Recognition of a MobC relaxosome protein by a minibinder

The target is a MobC family plasmid mobilization relaxosome protein from the Terrabacteria group.

Target sequence: MDTYDPNKTEQIHILLTASEKNLLRLNAAHAGCTLSEYVRQTAVYSTPPSPIIVDMDELTRLHFELRKEGVNLNQLVRAINTYGAEEVDAEVIARTIARVDAALDEVGGWIIGVREQFKRNE

Starting binder sequence: SVEEMLERLLKLLKGREEDFEEIAERLKEALKREEKELEDDDDDDDDEDDKIKKNIKKKKDLINKLKKAIIQIGTIRELLEQLIKIIDKADDN

Folding the sequences together gives this model.
């Protein structure tokens, strides 16, 4: 604890999932305060506004999907460099682009969803 | 950590952007060759000219899709960098 206040002498310990800890961090960031001060203001003194919910399992899934489609895209790049773009089926190229685009759309949606929560709490 | 996962995601986005740019460049090179082939071979079979024209259109369509995807990646990278900055504020450093 880097900040010392002689009137704040007691501690509690709370076990959280990764998602719960990240939500608390985001809520504190929105409020412009430390994790400790956020908890104090909301749990001791007032009911908080709508909490920030960050779906870490979904983020992990999206990272994996984009990585997987990236491997497919890399294989396509190598095939094009080896055989020439004329020799690679245009439908294969289009499908690979579409798969990466779909993964990108999901990532964008996740990011926008988190940002909209911050706007709601303003 | 969320920040570490977001940074890894940002790195993946840069990789996909580079891959899309490479494919677009190779398609542009192939397009130039096919356009020259169509121009230089006036006495070719009409069926062969139609096949080349179809391939040219497919490549133009793919190049347009890649341009849009590259712009989208840039937008997502900016949004992601803003989110990382927001999360950094939560760490109270």
């Amino acid at each position: 604890m880097d900040t010392y206040d002689p009137n704040k002498t007691e501690q509690i310990h709370i076990l959280l999932t990764a998602s719960e800890k990240n939500l608390l961090r985001l809520n504190a960031a929105h409020a412009g305060c430390t994790l400790s001060e956020y908890v104090r203001q909301t749990a001791v003194y007032s009911t908080p506004p709508s909490p920030i919910i960050v779906d870490m399992d979904e983020l992990t899934r999206l990272h994996f999907e984009l990585r997987k489609e990236g491997v497919n895209l890399n294989q396509l790049v190598r095939a094009i460099n080896t055989y020439g773009a004329e020799e690679v089926d245009a439908e294969v190229i289009a499908r690979t682009i579409a798969r990466v685009d779909a993964a990108l759309d999901e990532v964008g949606g996740w990011i926008i969803g988190v940002r909209e929560q911050f706007k709601r709490n303003e | 950590s969320v920040e570490e996962m977001l940074e890894r995601l940002l790195k993946l986005l840069k990789g996909r952007e580079e891959d899309f740019e490479e494919i677009a460049e190779r398609l542009k090179e192939a397009l130039k060759r096919e356009e020259k082939e169509l121009e230089d071979d006036d006495d070719d079979d009409d069926d062969e000219d139609d096949k080349i024209k179809k391939n040219i259109k497919k490549k133009k369509d793919l190049i347009n899709k890649l341009k849009k995807a590259i712009i989208q990646i840039g937008t997502i990278r900016e949004l992601l960098e803003q989110l990382i900055k927001i999360i950094d504020k939560a760490d109270d450093n």

All structures and outcomes described here are predictions from a structural model, plausible but unconfirmed by measurement.

The first design, L27V/K59L, scores far below the starting binder, which remains the incumbent. Binder Leu27 only grazes target Ala85 and Ile93, and the shorter valine reaches Ala85 alone. Leucine at binder position 59 gives up the lysine's faint contact with target Glu86, while binder Ile23 leaves target Leu76. These small changes do not readily explain so large a drop.

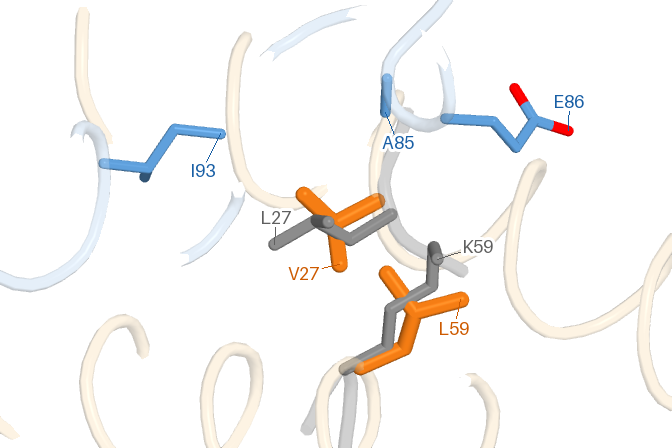
The L27V/K59L swaps beside target Ala85, Glu86 and Ile93, with old side chains in gray, new ones in orange and target residues in blue. The close-ups each come from a single predicted structure, whose polar contacts are dashed; the description keeps to bonds found in a majority of the models.

V2I/L62A is predicted to be severely damaging. Binder Ile2 keeps the valine's contact with target Met56 and adds Asn22. Binder Leu62, however, lies against target Ala90, Ile93 and Ala94, a patch that alanine scarcely reaches. Binder Leu13 and Ile23 also part from target Leu66 and Leu76, respectively. Lost nonpolar bulk at position 62 is a plausible cause, although the swaps are not tested separately.

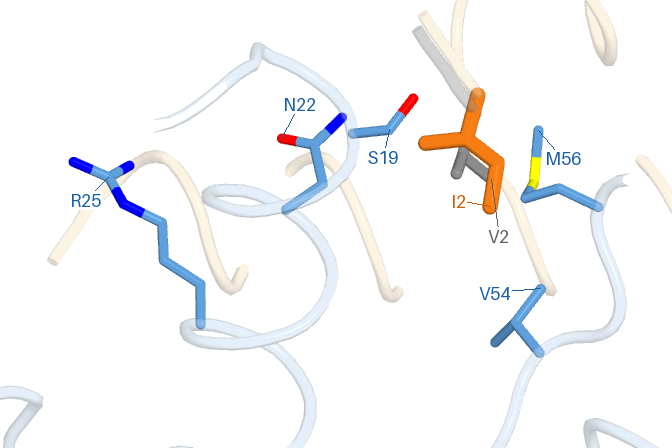
The V2I swap with target Asn22, Val54 and Met56.

With D19K/R26L, computed binding goes down sharply. In the binder's first helix, Asp19 rests on target Leu73 and Val77; lysine keeps Leu73 and hydrogen bonds to Asn74 but leaves Val77. Binder Leu26 stays against target Ile80 and touches Asn81, yet cannot reproduce the arginine's hydrogen bond to that amide. Either swap could be responsible.

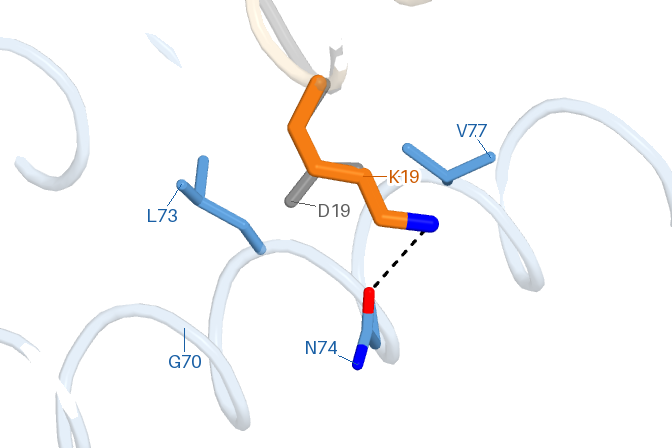
The D19K swap with target Gly70, Leu73, Asn74 and Val77.

L66V/Q82I scores above the incumbent and replaces it, so both swaps are carried forward. Little changes at these two sites in the binder's second helix: Val66 meets target Ile97 as leucine did, and Ile82, like glutamine, only brushes target Arg115. New contacts appear elsewhere, between binder Val2 and target Val54, binder Asp19 and target Asn74, and binder Lys59 and target Glu86. The benefit may therefore come from a small adjustment in how the helices sit.

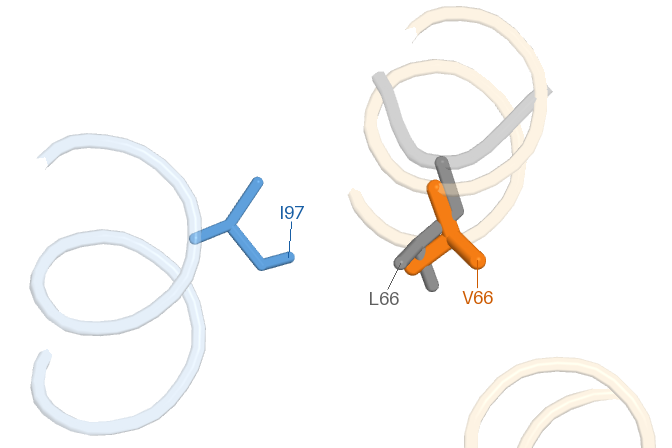
The L66V swap with target Ile97.

The predicted effect of I23V/K59A/A90L/D91E is strongly negative. Binder Ile23 spans target Leu73, Leu76, Val77 and Ile80, whereas valine retains only Ile80, and nearby binder Asp19 loses a hydrogen bond to target Asn74. Binder Ala59 and Glu91 make no lasting contact, while Leu90 reaches target Gly32 and Phe118. A loosening around the first helix may outweigh that addition.

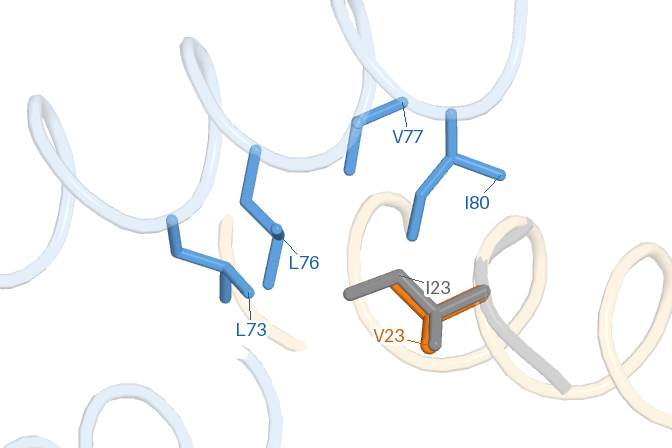
The I23V swap with target Leu73, Leu76, Val77 and Ile80.

R26L/K59I is far inferior by the score. Leucine at binder position 26 again forfeits the hydrogen bond to target Asn81, and binder Asp19 separates from target Asn74. Target Glu86 loses its contact with binder residue 59 and now lies near the like charge of binder Glu34. A second large drop involving R26L casts suspicion on that swap without isolating it.

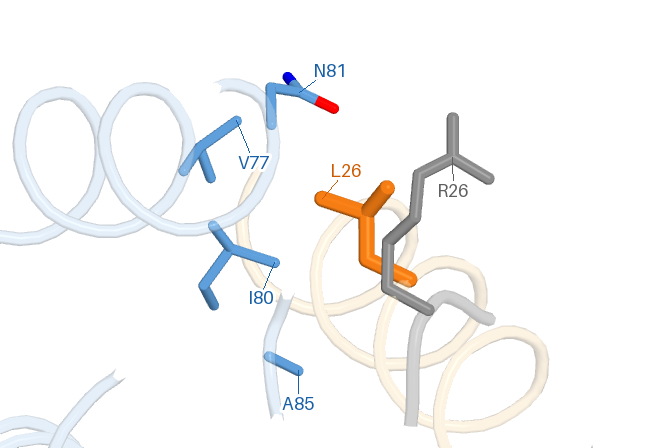
The R26L swap with target Val77, Ile80, Asn81 and Ala85.

I76V/D92N is predicted to be tolerated, with no real gain, and the incumbent stays. Binder residue 76 shifts from target Leu104 to Val107, exchanging one aliphatic partner for another. In the binder's tail, Asn92 drops a marginal contact with target Arg25. Binder Gln72 gains a hydrogen bond to the backbone of target Asp101, without evident net benefit.

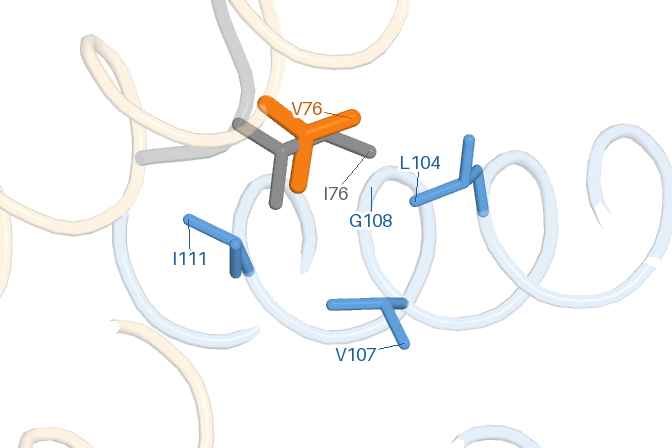
The I76V swap with target Leu104, Val107, Gly108 and Ile111.

R8K/A69S scores about level with the incumbent and is not retained. Binder Lys8 skims target His63 just as arginine does. The hydroxyl of binder Ser69 turns a faint contact with target Asp101 into a hydrogen bond, while binder Lys65 leaves target Ile97. The new bond may earn little because both partners could otherwise bond to water.

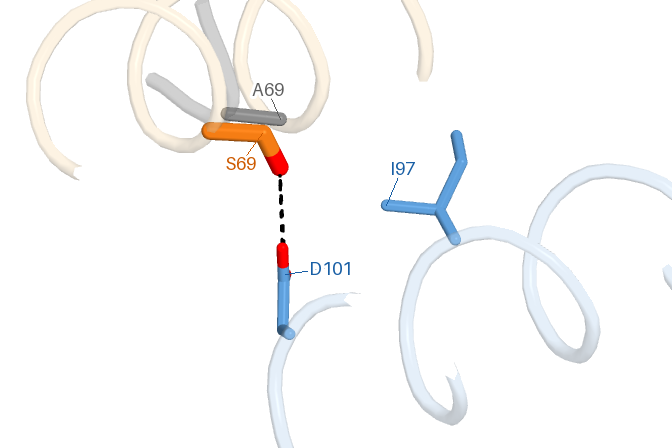
The A69S swap with target Ile97 and Asp101.

Computed binding goes down steeply for L62F/Q72H/D91W/D92Y, and the binder adopts a different pose. Binder Phe62 keeps target Ile93 but exchanges Ala90 and Ala94 for Ile80 and Val88. Binder His72 loses the glutamine's contact with target Leu104 and its hydrogen bond to Asp105. The aromatic tail residues find almost nothing to hold. With the whole binder displaced, no single swap can be blamed.

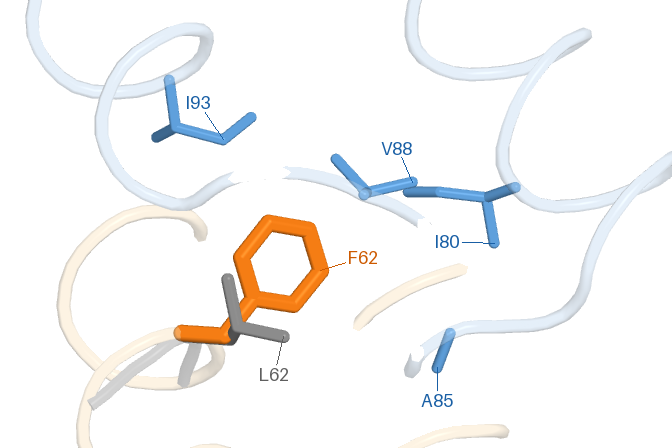
The L62F swap with target Ile80, Val88 and Ile93, the old binder laid onto the new pose.

L62K/I86Y scores far below the incumbent. Binder Tyr86 preserves the isoleucine's contact with target Phe118. Binder Lys62 still lies along target Ala90 and Ile93 but loses Ala94, and binder Val2, Leu9 and Lys58 also shed contacts. A charge probably suits this nonpolar patch poorly. Smaller, aromatic and charged replacements for binder Leu62 have now all accompanied large losses, suggesting that both its shape and its hydrophobicity matter.

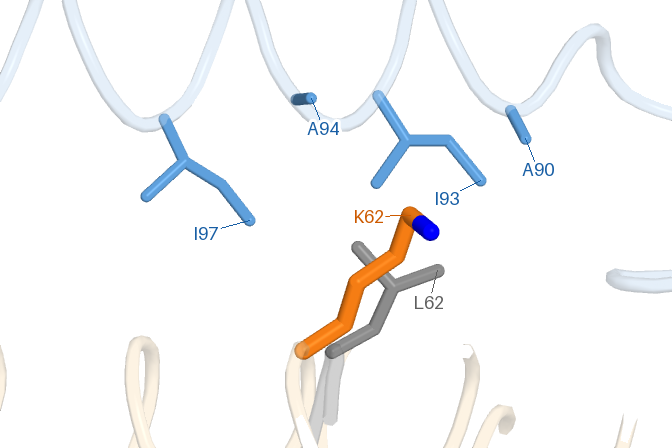
The L62K swap with target Ala90, Ile93, Ala94 and Ile97.

L6F/L12W/L27W/I76Q is predicted to be very damaging. Binder Phe6 keeps target Leu59 and Trp110, and binder Trp27 settles on target Ile93. Binder Trp12 stays with target Leu66 but turns from His63 and Arg67 toward Ala103 and Leu104, while its neighbors Leu9 and Leu13 lose contacts. Binder Gln76 hydrogen bonds to the backbone of target Leu104, bringing a polar side chain against Gly108 and Ile111. Crowding or burial of that amide could account for the loss.

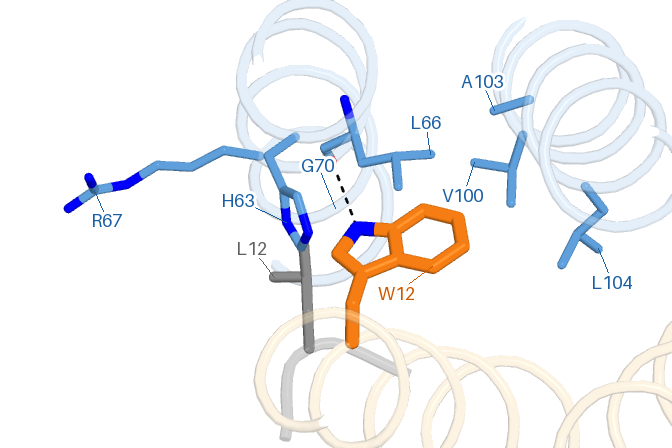
The L12W swap with target His63, Leu66, Arg67, Ala103 and Leu104.

For M5Q/D19E/E34F/A90K the predicted effect is large and negative, and the pose changes. Binder Gln5 loses the methionine's hold on target Leu59 and His63. Binder Glu19 abandons target Leu73, Asn74 and Val77 for a salt bridge with Arg99. Binder Phe34 meets target Ala85, and Lys90 finds no steady partner. The new contacts belong to a different arrangement and apparently do not compensate for the old ones.

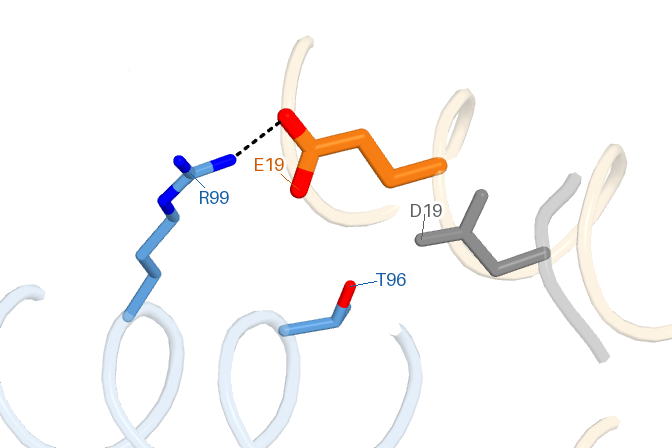
The D19E swap with target Thr96 and Arg99, the old binder laid onto the new pose.

I23L/R33K/L80F/A90S leaves computed binding about unchanged, and the incumbent stands. Binder Leu23 leaves the patch around target Val77 for Ile97, and binder Lys33 fails to keep the arginine's salt bridge to target Glu86. In return, binder Phe80 extends from target Ile111 onto Val107 and Trp110, and binder Ser90 closes on target Ala29. Gains and losses may cancel; in any case, the original contacts of binder Ile23 are not indispensable.

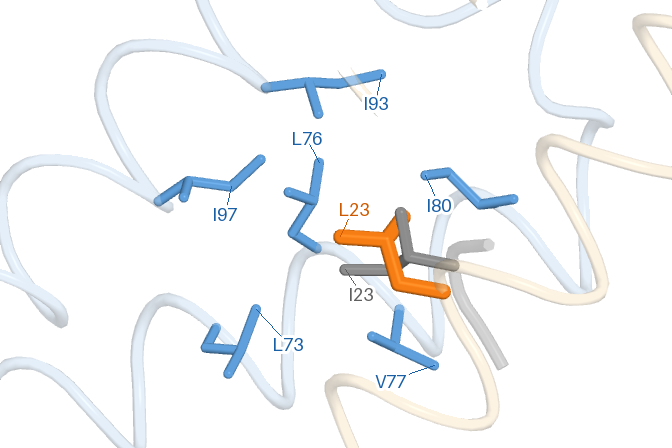
The I23L swap with target Leu73, Leu76, Val77, Ile80 and Ile97.

By the score, A30H/N93D is greatly inferior. Binder His30 adds target Ala85 to the alanine's contact with Glu86, and the binder's terminal residue moves from the fringe of target Arg25 onto Leu35. Meanwhile binder Lys58 and Lys59 withdraw from target Ala90 and Glu86. The larger histidine might disturb this end of the interface, but the contacts give no clear explanation.

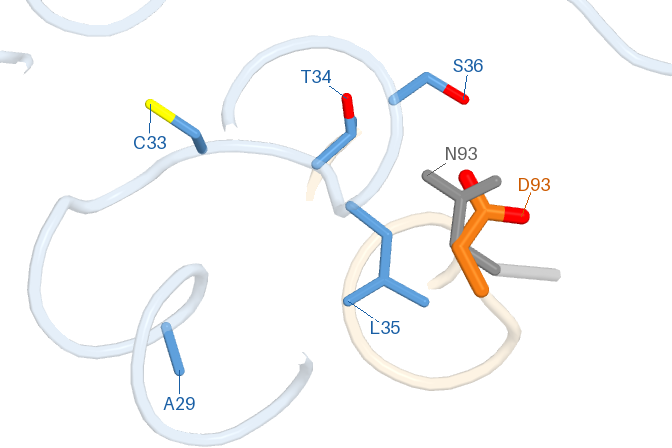
The N93D swap with target Ala29, Cys33, Thr34, Leu35 and Ser36.

Q72K/L79D/I86Q/A90L is predicted to be advantageous and becomes the incumbent, its swaps joining L66V/Q82I. Where binder Gln72 made a hydrogen bond to target Asp105, lysine forms salt bridges with Asp101 and Asp105 while still lying against Leu104. Binder Asp79 trades the leucine's contact with target Ile111 for a salt bridge to Arg115. Each new charge thus faces its opposite.

Farther along the same helix, binder Gln86 maintains contact with target Phe118, and binder Leu90 covers target Ala29, His30 and Phe118, where alanine hardly reached Ala29. Binder Ile82 and Leu83 also close on target Arg115, although some contacts elsewhere lapse. Charge pairing and wider nonpolar coverage may both help, but the credit cannot be divided, and A90L has also appeared in a design that scored poorly.

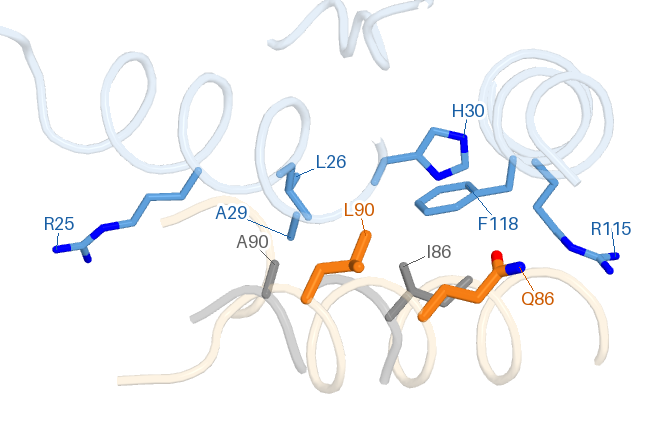
The A90L and I86Q swaps with target Ala29, His30, Arg115 and Phe118.

R8W/L12F/K59Q/V66I scores alongside the new incumbent without displacing it. Binder Trp8 spreads over target His63, Leu66 and Arg67, the surface that binder Leu12 covered, while Phe12 sits on target Leu66 and Gly70. Binder Ile66 keeps target Ile97. The rings seem to redistribute contact, since binder Leu6, Leu9 and Leu13 all lose partners. Binder Gln59 releases target Glu86, which suggests that losing Lys59 need not explain the earlier drops.

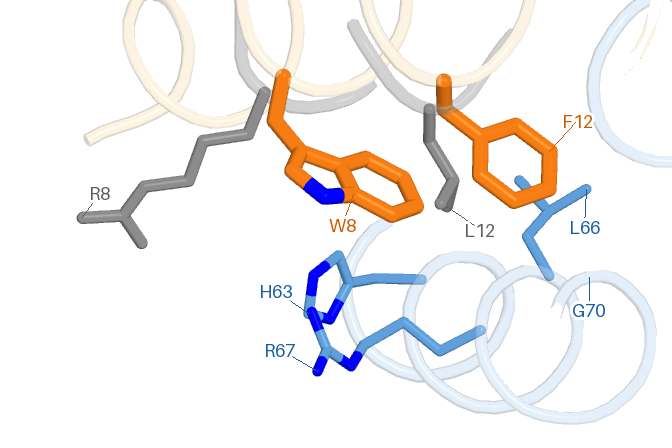
The L12F and R8W swaps with target His63, Leu66, Arg67 and Gly70.

The predicted effect of L13I/R16I is neutral, so neither swap is kept. Binder Ile16 reaches target Leu66, Leu73 and Val100 in addition to the arginine's partner, Gly70. Binder Ile13, however, retreats from target Leu66, and binder Leu12 and Asp19 lose packing with target His63 and Asn74. Better nonpolar coverage at one position appears to be offset around it.

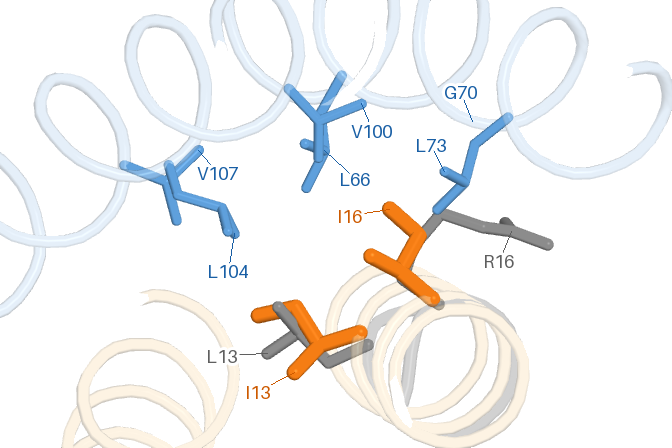
The R16I and L13I swaps with target Leu66, Gly70, Leu73, Val100 and Val107.

L9S/K59Y is predicted to be tolerated, and the incumbent is unchanged. Binder Leu9 lies against target His63 and Val107; serine replaces that packing with a hydrogen bond to His63, which may partly compensate. Binder Tyr59 only brushes target Ala85 and Glu86, again suggesting that the lysine is dispensable. Binder Arg8 approaches the like charge of target Arg67 at no apparent net cost.

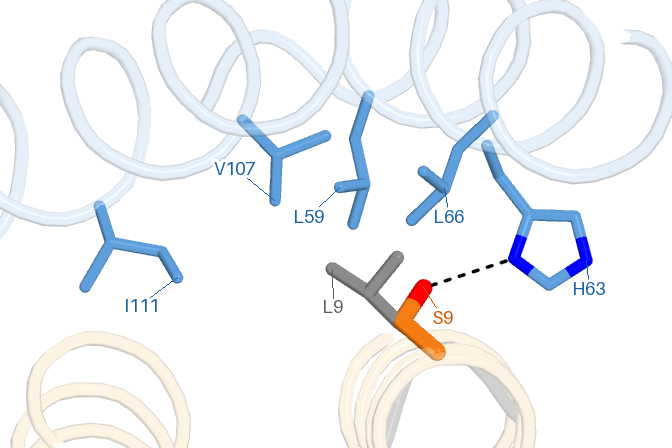
The L9S swap with target Leu59, His63, Leu66 and Val107.

With L9N/R16P/R26H/L83D, computed binding goes down. Binder Asn9 hydrogen bonds to target His63, as the tolerated serine did, and binder His26 keeps target Ile80 while bonding to Asn81. The other swaps are likelier liabilities. Binder Pro16 makes only glancing contact with target Gly70 and Leu73, and proline tends to disrupt helices. Binder Asp83 largely loses the leucine's packing against target Val114, Arg115 and Phe118 and, unlike Asp79, forms no salt bridge in return.

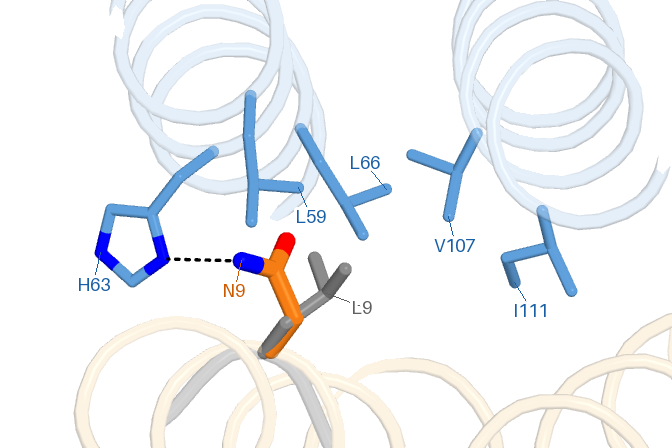
The L9N swap with target Leu59, His63, Leu66 and Val107.

The best design overall carries L66V/Q72K/L79D/Q82I/I86Q/A90L. It scores far above the starting binder, and its interface is predicted with confidence.

Final binder sequence: SVEEMLERLLKLLKGREEDFEEIAERLKEALKREEKELEDDDDDDDDEDDKIKKNIKKKKDLINKVKKAIIKIGTIREDLEILIKQIDKLDDN

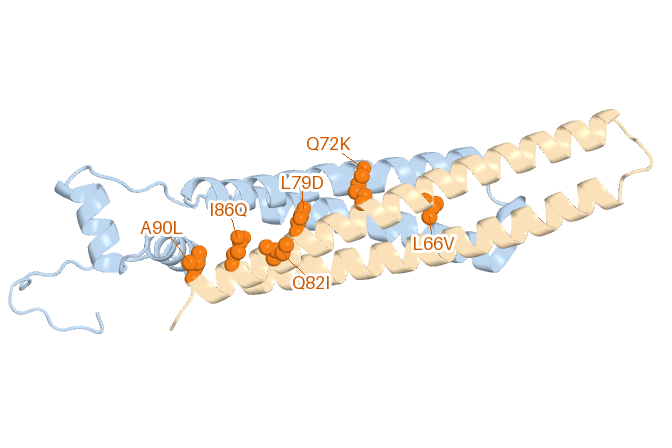
The whole final complex, with the target in pale blue, the binder in pale orange and side chains that differ from the start as orange spheres.

The predictions favor a binder that lays two helices along the target's extended nonpolar surface. On the first, binder Met5, Leu6 and Leu12 cover the region of target Leu59, His63 and Leu66, while binder Phe20 and Ile23 supply hydrophobic bulk around target Leu73. Binder Asp19, hydrogen bonded to target Asn74, and binder Arg26, against target Ile80, are best retained, as is the small Ala30. On the second helix, leucine is favored at binder position 62, facing target Ala90, Ile93 and Ala94, and at position 83, facing target Val114 and Phe118, with nonpolar side chains at 66, 73, 76 and 80 between them.

Beside this core, the favored combination has binder Lys72 opposite target Asp101 and Asp105, binder Asp79 opposite target Arg115, and binder Leu90 against target Ala29, His30 and Phe118. Binder positions 8, 9 and 59 allow some variety. The predictions argue against a small, aromatic or charged residue at binder position 62, leucine at 26, proline at 16, and polar replacements at 5, 76 or 83. Because every design combines swaps, each of these preferences remains an inference.